# Reshaping an antibody interface with a nuclear transport factor 2 family protein

The starting design was an antibody Fv of 225 residues, set against a nuclear transport factor 2 family protein from Alphaproteobacteria. All structures and binding effects described here were computed rather than measured.

Target sequence: MMSQKELRDFFFDVLEGRDTSGFEASVHEDFIYIRETEMFTRDEFRDEVLSEFVNGTMVSSDLRVVFENEKVIILDANVTRGEAYVKITLCCMKKDGQLWRQMMTLDEIPRA

Starting design: VH: QVQLQESGPGLVKPSQTLSLTCTVSAYSDIDGEYWNWIRQHPGKGLEWIGYIRGGDKTHYNPSLKSRVTISRDTSKNQFSLKLSSVTAADTAVYYCARDIDDESTFSWGQGTTLTVSS VL: DIQMTQSPSSLSASVGDRVTITCRASQNVLKFLAWYQQKPGKVPKPLIYSASNLKSGVPSRFSGSGSGTDFTLTISSLQPEDVATYFCHQDLTRPDTFGAGTKLELK

Here is the predicted structure of the unmutated complex.
């Protein structure tokens, strides 16, 4: 079973390090991701969402854990995607220590 | 019971590279754990240097990142710290430490004093 | 970096006194805070994990409380063997950071 610290590190590895090698261990087989009005399967999340961080389409900063316990992890970060500069919030439910459900919301923010 | 023992030179001249090794005993495989280096300047607080974990993933304190390398040799149950271009400010007791799962605490080694002196 | 501000930096107390040491984080660390005891010439020893959970083998006179940014370590009745420096430590946000310590002495 994955520890809370290992699961937090998956987010930091992807968003700050562009490293998705922890995907198989961190993401539940029944995972569903929701972004705006779109719903993504586990494979679609890997291939379409995580790839945007890996290829530099999305660049994040100031990633922080807002809340975490054994059932839930919530994070936010600042993200640049093209001309847009937004704050994303990731609300995640865990199952068996893995990411099981994840909803992303965003707000436009002034550049600092 | 897991035991950690630091070893190193004790004294290093300015501009040289410090090299420390932590030997992990009573543990058959150090892969998958978080293995940390932390230092304490005499009479002052503690400073986290960085860690290495499974897959040889490392993270370093930004204040030291340009000078630090942490590596491991799983066949010897060892992990190591290299700190380049040392100055008197690097004089400290250096600890290796293992993260204790689900506690956010460290299991500390015995510490080894490193003095940087010309 | 999250700054951990401990107070007081030192204190003197008598055997039997209630002792309170505080730690303030510059950002929310939730409950990811630990307390350590360090005696002169010795390695730090964890006392409290997750803000309030007592490590096995630690005397019950030690307790921790708080969450978010404000945390307290309490010794309900000081004993001579409690003379030490006490540190807080956060492990939520990299880099890990520690308070500067509180040196506790017998009066």
């Amino acid at each position: 079973m994955m520890s809370q610290k290992e699961l937090r590190d998956f987010f930091f590895d992807v968003l700050e390090g562009r490293d998705t090698s922890g995907f198989e261990a961190s993401v539940h087989e029944d995972f569903i991701y929701i972004r705006e009005t779109e719903m993504f399967t586990r494979d679609e999340f890997r291939d379409e969402v995580l790839s945007e961080f890996v290829n530099g389409t999305m660049v994040s900063s100031d990633l922080r854990v807002v809340f975490e316990n054994e059932k839930v992890i919530i994070l936010d970060a600042n993200v640049t995607r093209g001309e847009a500069y937004v704050k994303i919030t990731l609300c995640c439910m865990k199952k068996d220590g893995q990411l099981w459900r994840q909803m992303m919301t965003l707000d436009e923010i002034p550049r600092a | 019971q897991v035991q950690l023992q630091e070893s190193g030179p004790g004294l290093v001249k300015p501009s040289q590279t410090l090299s420390l090794t932590c030997t992990v005993s009573a543990y058959s495989d150090i892969d998958g754990e978080y293995w940390n280096w932390i230092r304490q300047h005499p009479g002052k607080g503690l400073e986290w240097i960085g860690y290495i974990r499974g897959g040889d993933k490392t993270h370093y304190n930004p204040s030291l990142k340009s000078r630090v390398t942490i590596s491991r040799d799983t066949s010897k149950n060892q992990f190591s710290l290299k700190l380049s271009s040392v100055t008197a400010a690097d004089t400290a007791v250096y600890y290796c430490a293992r993260d204790i799962d689900d506690e956010s605490t460290f299991s500390w080694g015995q510490g080894t004093t490193l003095t940087v002196s010309s | 970096d999250i700054q951990m501000t401990q107070s007081p930096s030192s204190l003197s107390a008598s055997v039997g006194d209630r002792v309170t040491i505080t730690c303030r984080a510059s950002q929310n660390v939730l409950k990811f805070l630990a307390w350590y005891q360090q005696k002169p010439g010795k390695v730090p020893k964890p006392l409290i994990y997750s803000a309030s959970n007592l490590k096995s083998g630690v005397p019950s006179r030690f307790s921790g409380s708080g969450s978010g940014t404000d945390f307290t370590l309490t010794i309900s009745s000081l004993q001579p063997e409690d003379v030490a420096t006490y540190f807080c430590h956060q492990d939520l946000t990299r880099p890990d950071t520690f308070g500067a310590g509180t040196k506790l002495e017998l009066k």

Residues are numbered sequentially along each chain, not by an antibody convention. Binder residues are labelled heavy or light, and all others belong to the target.

The heavy chain sat over a charged helical surface. Heavy Tyr34 rested against Lys5, Glu6 and Asp9 and, like heavy Tyr51, hydrogen bonded to Asp9. Salt bridges joined heavy Arg53 to Asp9 and Asp13, heavy Lys57 to Asp13 and Asp19, and heavy Asp99 to Lys5.

The light chain spanned this surface and a neighbouring strand. Light Asp91 paired with Lys5, and light Arg94 with Asp9. Light Leu92 touched both Arg8 and the strand's Val65, while light Leu30 covered Val66 and Phe67.

Each round introduced mutations into the parent, meaning the best design so far, and was judged against it.

## Where helix meets strand

In round 1, when heavy Arg53Tyr and light Leu30Arg were made, binding was predicted to be far poorer. No reliable pose emerged, so the new contacts were unknown. The mutations removed a partner for Asp9 and Asp13 and put a charge where leucine had met nonpolar Val66 and Phe67. Either could have been costly, and the parent stayed.

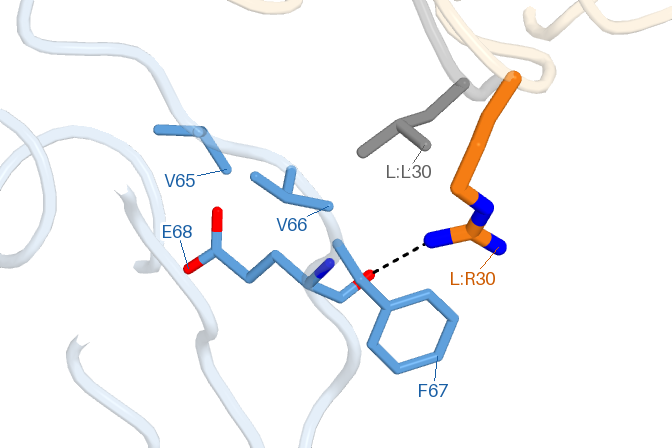
Light Leu30Arg beside target Val65, Val66, Phe67 and Glu68, with the old side chain gray, the new one orange and target residues blue. In every panel, a dashed line is a polar contact in that particular model; the description keeps to bonds found in a majority of the models.

Round 2, heavy Arg53Phe with light Leu92Val, gave a binder likely tighter than the parent. Heavy Phe53 gave up the salt bridges and lay against Glu6. Light Val92 kept Val65 and exchanged packing against Arg8 for a backbone hydrogen bond to it. Light Leu30 also reached Val65, and light Phe32 met Arg8 and Glu68, perhaps because the shorter valine let the light chain settle closer. Both mutations were carried forward.

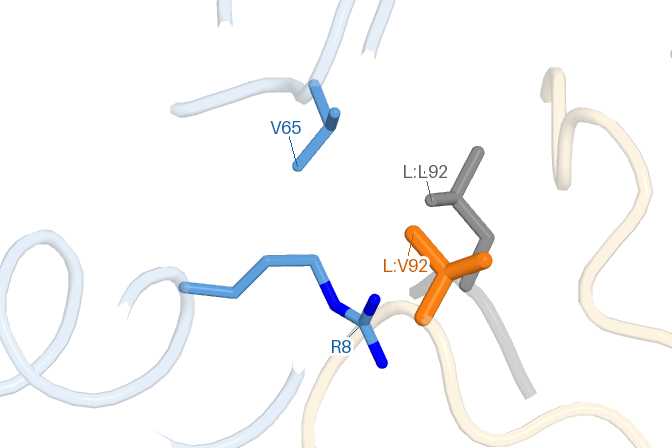
Light Leu92Val with target Arg8 and Val65.

With light Leu30Ile and light Val92Glu included, the round 3 binder was expected to fall far short of the parent. It could not be placed with confidence. Both original side chains had touched Val65, so glutamate may have brought a charge onto nonpolar surface, although isoleucine's different branching could also have disturbed the fit. Neither was kept.

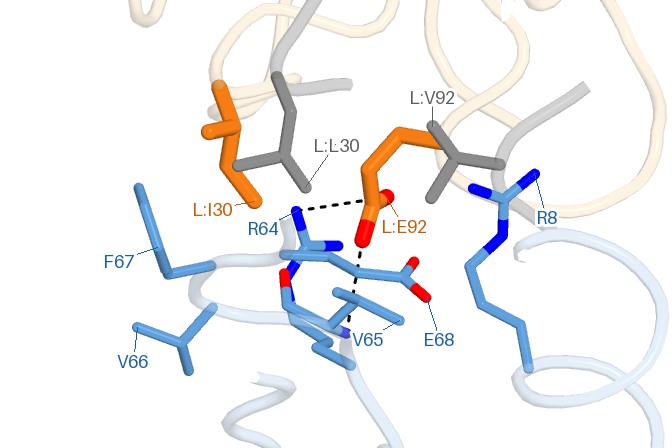
Light Leu30Ile and Val92Glu with target Arg8 and Arg64 through Glu68.

Round 4 introduced light Phe32Tyr and light Pro95Val; predicted affinity increased. Light Tyr32 still lay against Arg8 and now hydrogen bonded to both Arg8 and Glu68, as suits a hydroxyl that can accept and donate. Light position 95 had no lasting target contact before or after, but losing proline may have relaxed its loop. The adjacent light Arg94 traded its Asp9 salt bridge for one with Glu16 and packed against Asp9 and Phe12, while heavy His59 lost a hydrogen bond to Asp13. This variant became the parent.

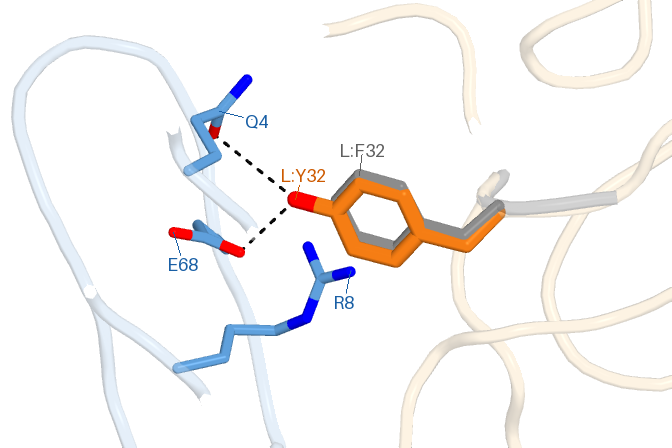
Light Phe32Tyr with target Gln4, Arg8 and Glu68.

## Around target Lys5, Arg8 and Asp9

Modelled with the target, the round 5 variant, heavy Tyr34His with light Asn28Asp, seemed a weaker binder. Histidine kept the Asp9 hydrogen bond, but its smaller ring covered only Lys5. Light Asp28 lost asparagine's glancing contact with Val65 and Val66, light Val92 released Arg8 and Val65, and light Thr93 left Phe12. Reduced packing was a plausible cause, and the pair was discarded.

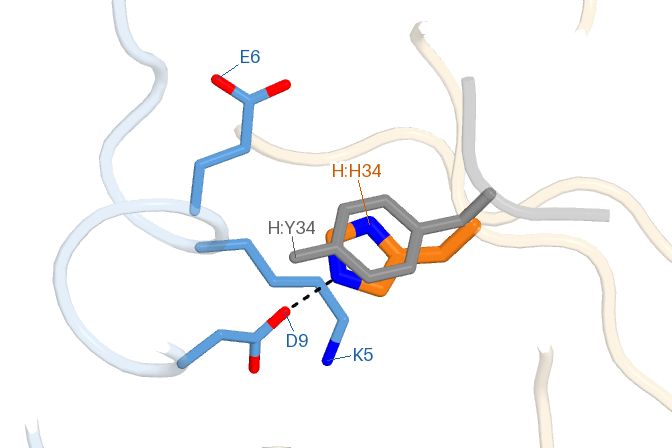
Heavy Tyr34His with target Lys5, Glu6 and Asp9.

The round 6 mutant, light Tyr32Phe with light Val92Ile, looked like a step backward in the prediction. Without the hydroxyl, light Phe32 touched Glu68 but formed no hydrogen bonds to the target. Light Ile92 kept Val65 and lost the backbone bond to Arg8. Both positions had thus let go of Arg8, suggesting that this residue was an anchor. The parent stood.

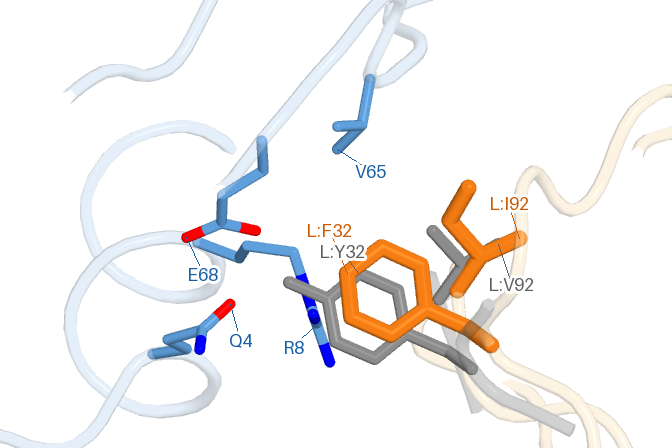
Light Tyr32Phe and Val92Ile with target Gln4, Arg8, Val65 and Glu68.

When heavy Tyr34Trp and light Arg94Asn were made in round 7, predicted binding was comparable to the parent's. Tryptophan covered Lys5 and Glu6 but lost Asp9. Asparagine kept Phe12 but gave up Asp9 and the salt bridges to Asp13 and Glu16. New contacts, from heavy His59 to Asp13 and heavy Asp101 to Ser3, may have compensated. Neither mutation was adopted.

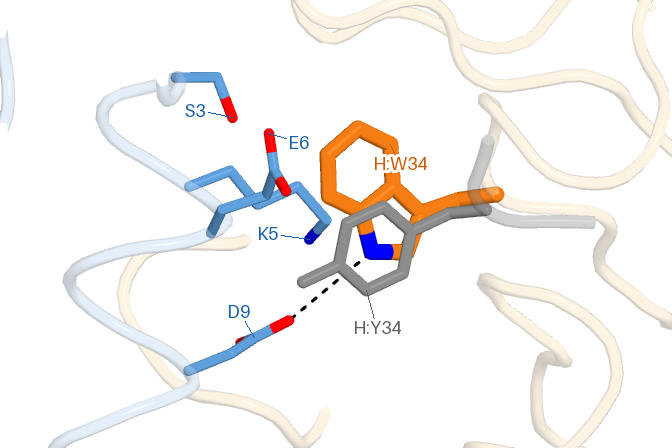
Heavy Tyr34Trp with target Ser3, Lys5, Glu6 and Asp9.

Round 8, heavy Tyr51Arg with light Val92Phe, gave a binder likely much looser than the parent. Heavy Arg51 replaced a hydrogen bond to Asp9 with a positive charge close to Lys5. Light Phe92 kept valine's contacts and added packing against Arg8, but heavy Phe53 lost its packing with Glu6, heavy Asp99 with Lys5, and light Leu30 with Val65. Repulsion, added bulk or both may have shifted the interface, and the pair was dropped.

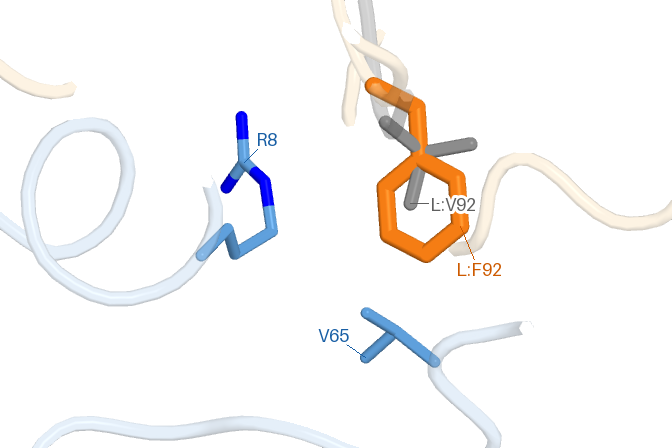
Light Val92Phe with target Arg8 and Val65.

With heavy Tyr34Leu and light Asp91Val included, the round 9 binder was expected to underperform the parent by a wide margin. Its pose was too uncertain to interpret. Chemically, leucine could not reproduce tyrosine's hydrogen bond to Asp9, nor valine the aspartate's salt bridges to Lys5 and Arg8, so these charges probably lost useful partners. The parent was retained.

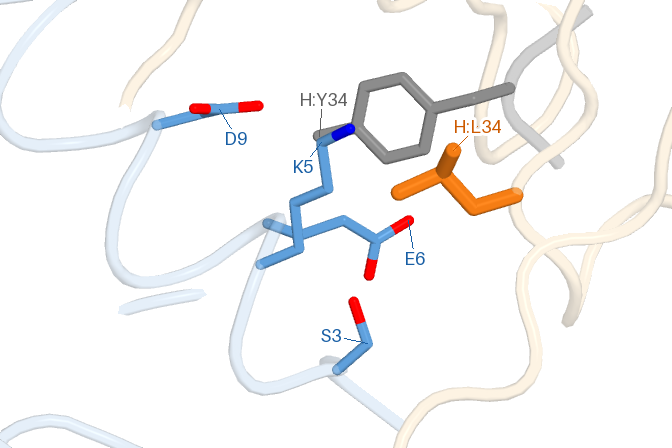
Heavy Tyr34Leu with target Ser3, Lys5, Glu6 and Asp9.

## The rim of the interface

Round 10 introduced heavy His59Phe and heavy Thr105Asn; computed affinity rose above the parent's. These positions, in the second and third binding loops of the heavy chain, made no persistent target contact before or after, so the contacts did not explain the gain. Both mutations passed into the new parent.

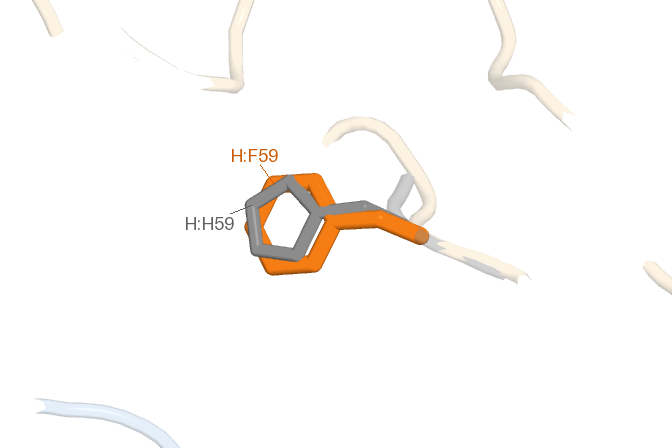
Heavy His59Phe, with no target residue near enough to draw.

The modelled round 11 variant, light Ser52Thr with light Lys55Glu, seemed no different as a binder. Both sites lay in the light chain's second binding loop and stayed clear of the target, which probably explained why even a charge reversal was tolerated. The parent was unchanged.

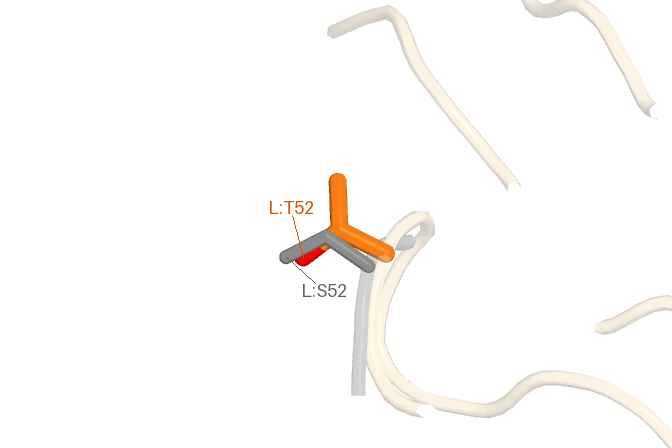
Light Ser52Thr, with no target residue close enough to appear.

The round 12 mutant, heavy Phe53Thr with light Asn28Phe, looked like a setback for predicted binding. Threonine lost the ring's contact with Glu6, while light Phe28 only grazed Arg64 and Val65. Heavy Lys57 regained a salt bridge to Asp19, but this apparently did not repay the lost packing. Both mutations were set aside.

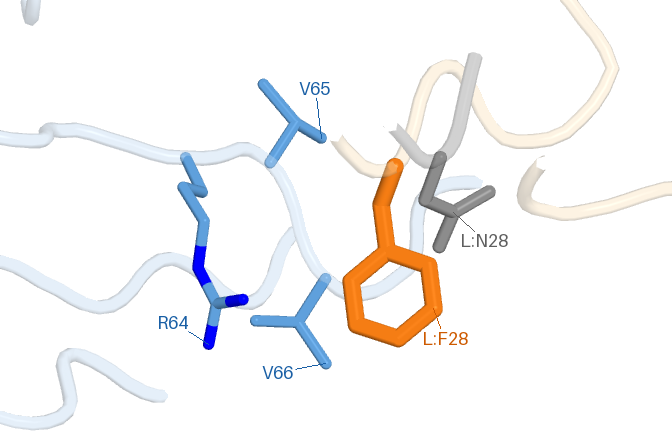
Light Asn28Phe with target Arg64, Val65 and Val66.

## From target Gln4 across to the strand

When heavy Asp102Glu and light Tyr32Lys were made in round 13, binding was predicted to be poorer. Heavy Asp102 had hydrogen bonded to the Gln4 backbone, and the longer glutamate did not. Light Lys32 bonded to Gln4 and formed a salt bridge with Glu68, but also put a positive charge beside Arg8, which lost its bond to light Val92. Satisfying one charge seemingly came at the expense of its neighbour, and the parent stayed.

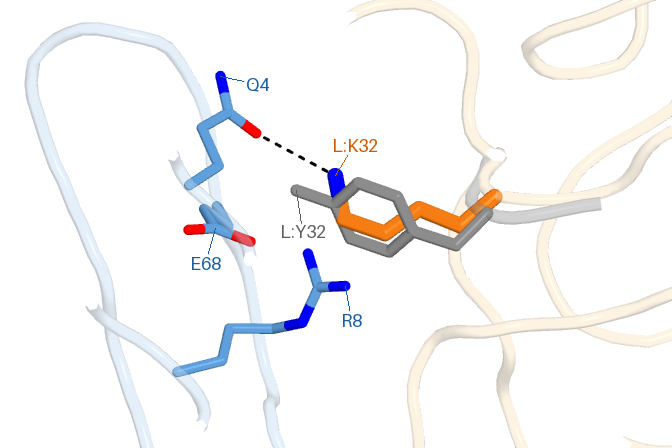
Light Tyr32Lys with target Gln4, Arg8 and Glu68.

Round 14, heavy Asp102Glu with light Leu30Glu, produced a binder likely looser than the parent. Heavy Glu102 touched Gln4 without the backbone hydrogen bond. Light Glu30 kept Phe67 but lost Val65, consistent with a carboxylate being a poor match for that nonpolar patch. Neither mutation was retained.

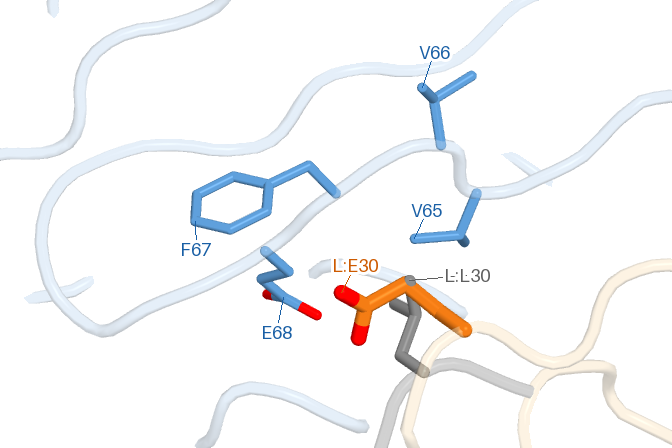
Light Leu30Glu with target Val65, Val66, Phe67 and Glu68.

With heavy Asp102Thr and light Leu30Pro included, the round 15 binder was expected to trail far behind the parent. Threonine lost Gln4, and proline kept Val65 but lost Phe67. Contacts also appeared elsewhere, including a bond from light Asn28 to the Val66 backbone, so the size of the decline was not fully explained. Proline may have strained its loop. The pair was rejected.

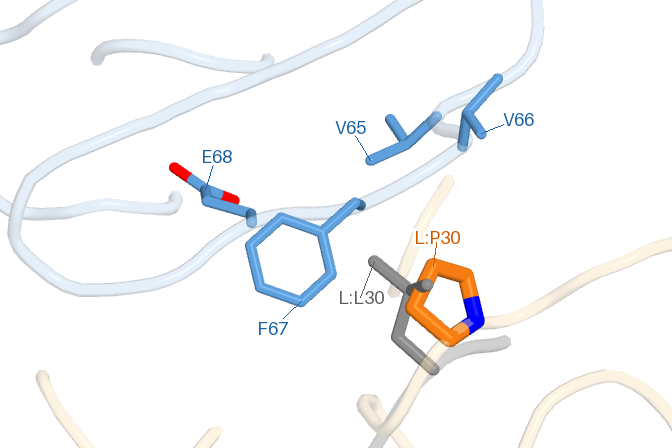
Light Leu30Pro with target Val65, Val66, Phe67 and Glu68.

Round 16 introduced light Tyr32Glu and light Asp91Lys; predicted affinity decreased. Light Glu32 paired with Arg8 but sat near the like charge of Glu68, mirroring lysine's difficulty at this position. Light Lys91 lost aspartate's hold on Arg8 and approached the positive Lys5, while light Val92 released Arg8 and Val65. Repulsion at either site could have contributed, and the parent stood.

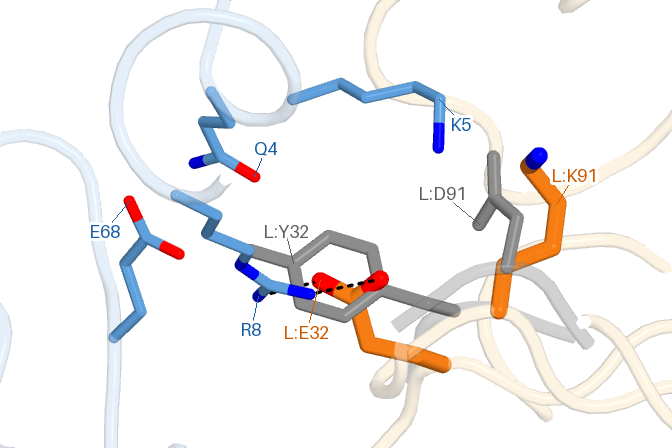
Light Tyr32Glu and Asp91Lys with target Gln4, Lys5, Arg8 and Glu68.

Modelled in the complex, the round 17 variant, heavy Ser28Ala with light Ser52Thr, seemed to bind about as well as the parent. Neither position engaged the target consistently with either side chain, in keeping with the neutral result. The mutations were not taken forward.

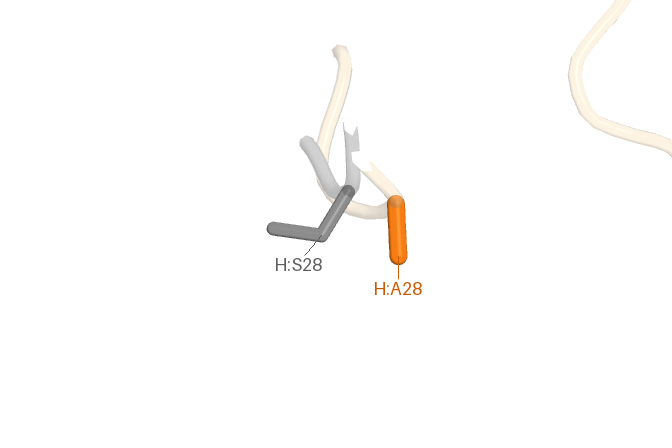
Heavy Ser28Ala, with no target residue near enough to show.

## The whole interface

The best design was the one formed in round 10, predicted to bind far better than the start. It carried heavy Arg53Phe, His59Phe and Thr105Asn, together with light Phe32Tyr, Leu92Val and Pro95Val.

Final design: VH: QVQLQESGPGLVKPSQTLSLTCTVSAYSDIDGEYWNWIRQHPGKGLEWIGYIFGGDKTFYNPSLKSRVTISRDTSKNQFSLKLSSVTAADTAVYYCARDIDDESNFSWGQGTTLTVSS VL: DIQMTQSPSSLSASVGDRVTITCRASQNVLKYLAWYQQKPGKVPKPLIYSASNLKSGVPSRFSGSGSGTDFTLTISSLQPEDVATYFCHQDVTRVDTFGAGTKLELK

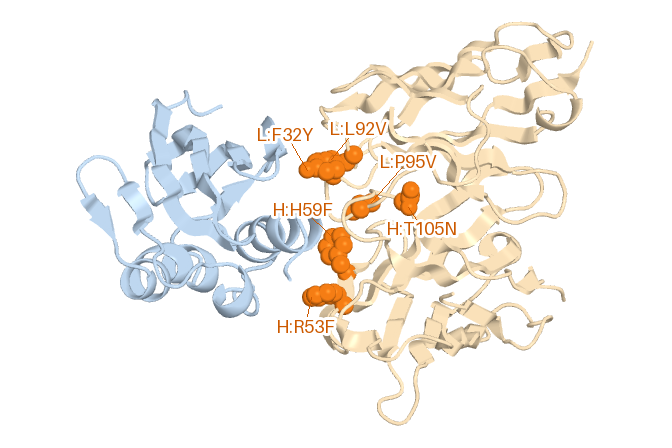
The final complex, with the target pale blue, the binder pale orange and side chains that differ from the start as orange spheres.

Its interface was predicted with confidence, but because mutations came in pairs, the preferences at individual positions remained inferences.

On the light chain, the predictions favored surrounding target Arg8. Light Tyr32 offered a neutral, hydrogen-bonding ring between Arg8 and Glu68, light Asp91 supplied a countercharge, and the small, nonpolar light Val92 bonded to Arg8 through its backbone while touching Val65. Light Leu30 covered Val65 and Phe67, and every variant that replaced it, even with isoleucine, fared worse.

On the heavy chain, they favored a large aromatic at position 34 over Lys5 and Glu6, tyrosine at 51 for Asp9, phenylalanine at 53 against Glu6, and a short aspartate at 102 for the Gln4 backbone. Heavy Lys57, heavy Asp99 and light Thr93 also held the target but were never varied, whereas the salt bridges of light Arg94 appeared replaceable.

The predictions argued against charges on the strand's nonpolar patch, like charges beside Lys5, Arg8 or Glu68, and smaller replacements for the rings covering the helical surface. They favored close packing and hydrogen bonds, with charged side chains placed where they could find a partner without meeting a like charge next to it.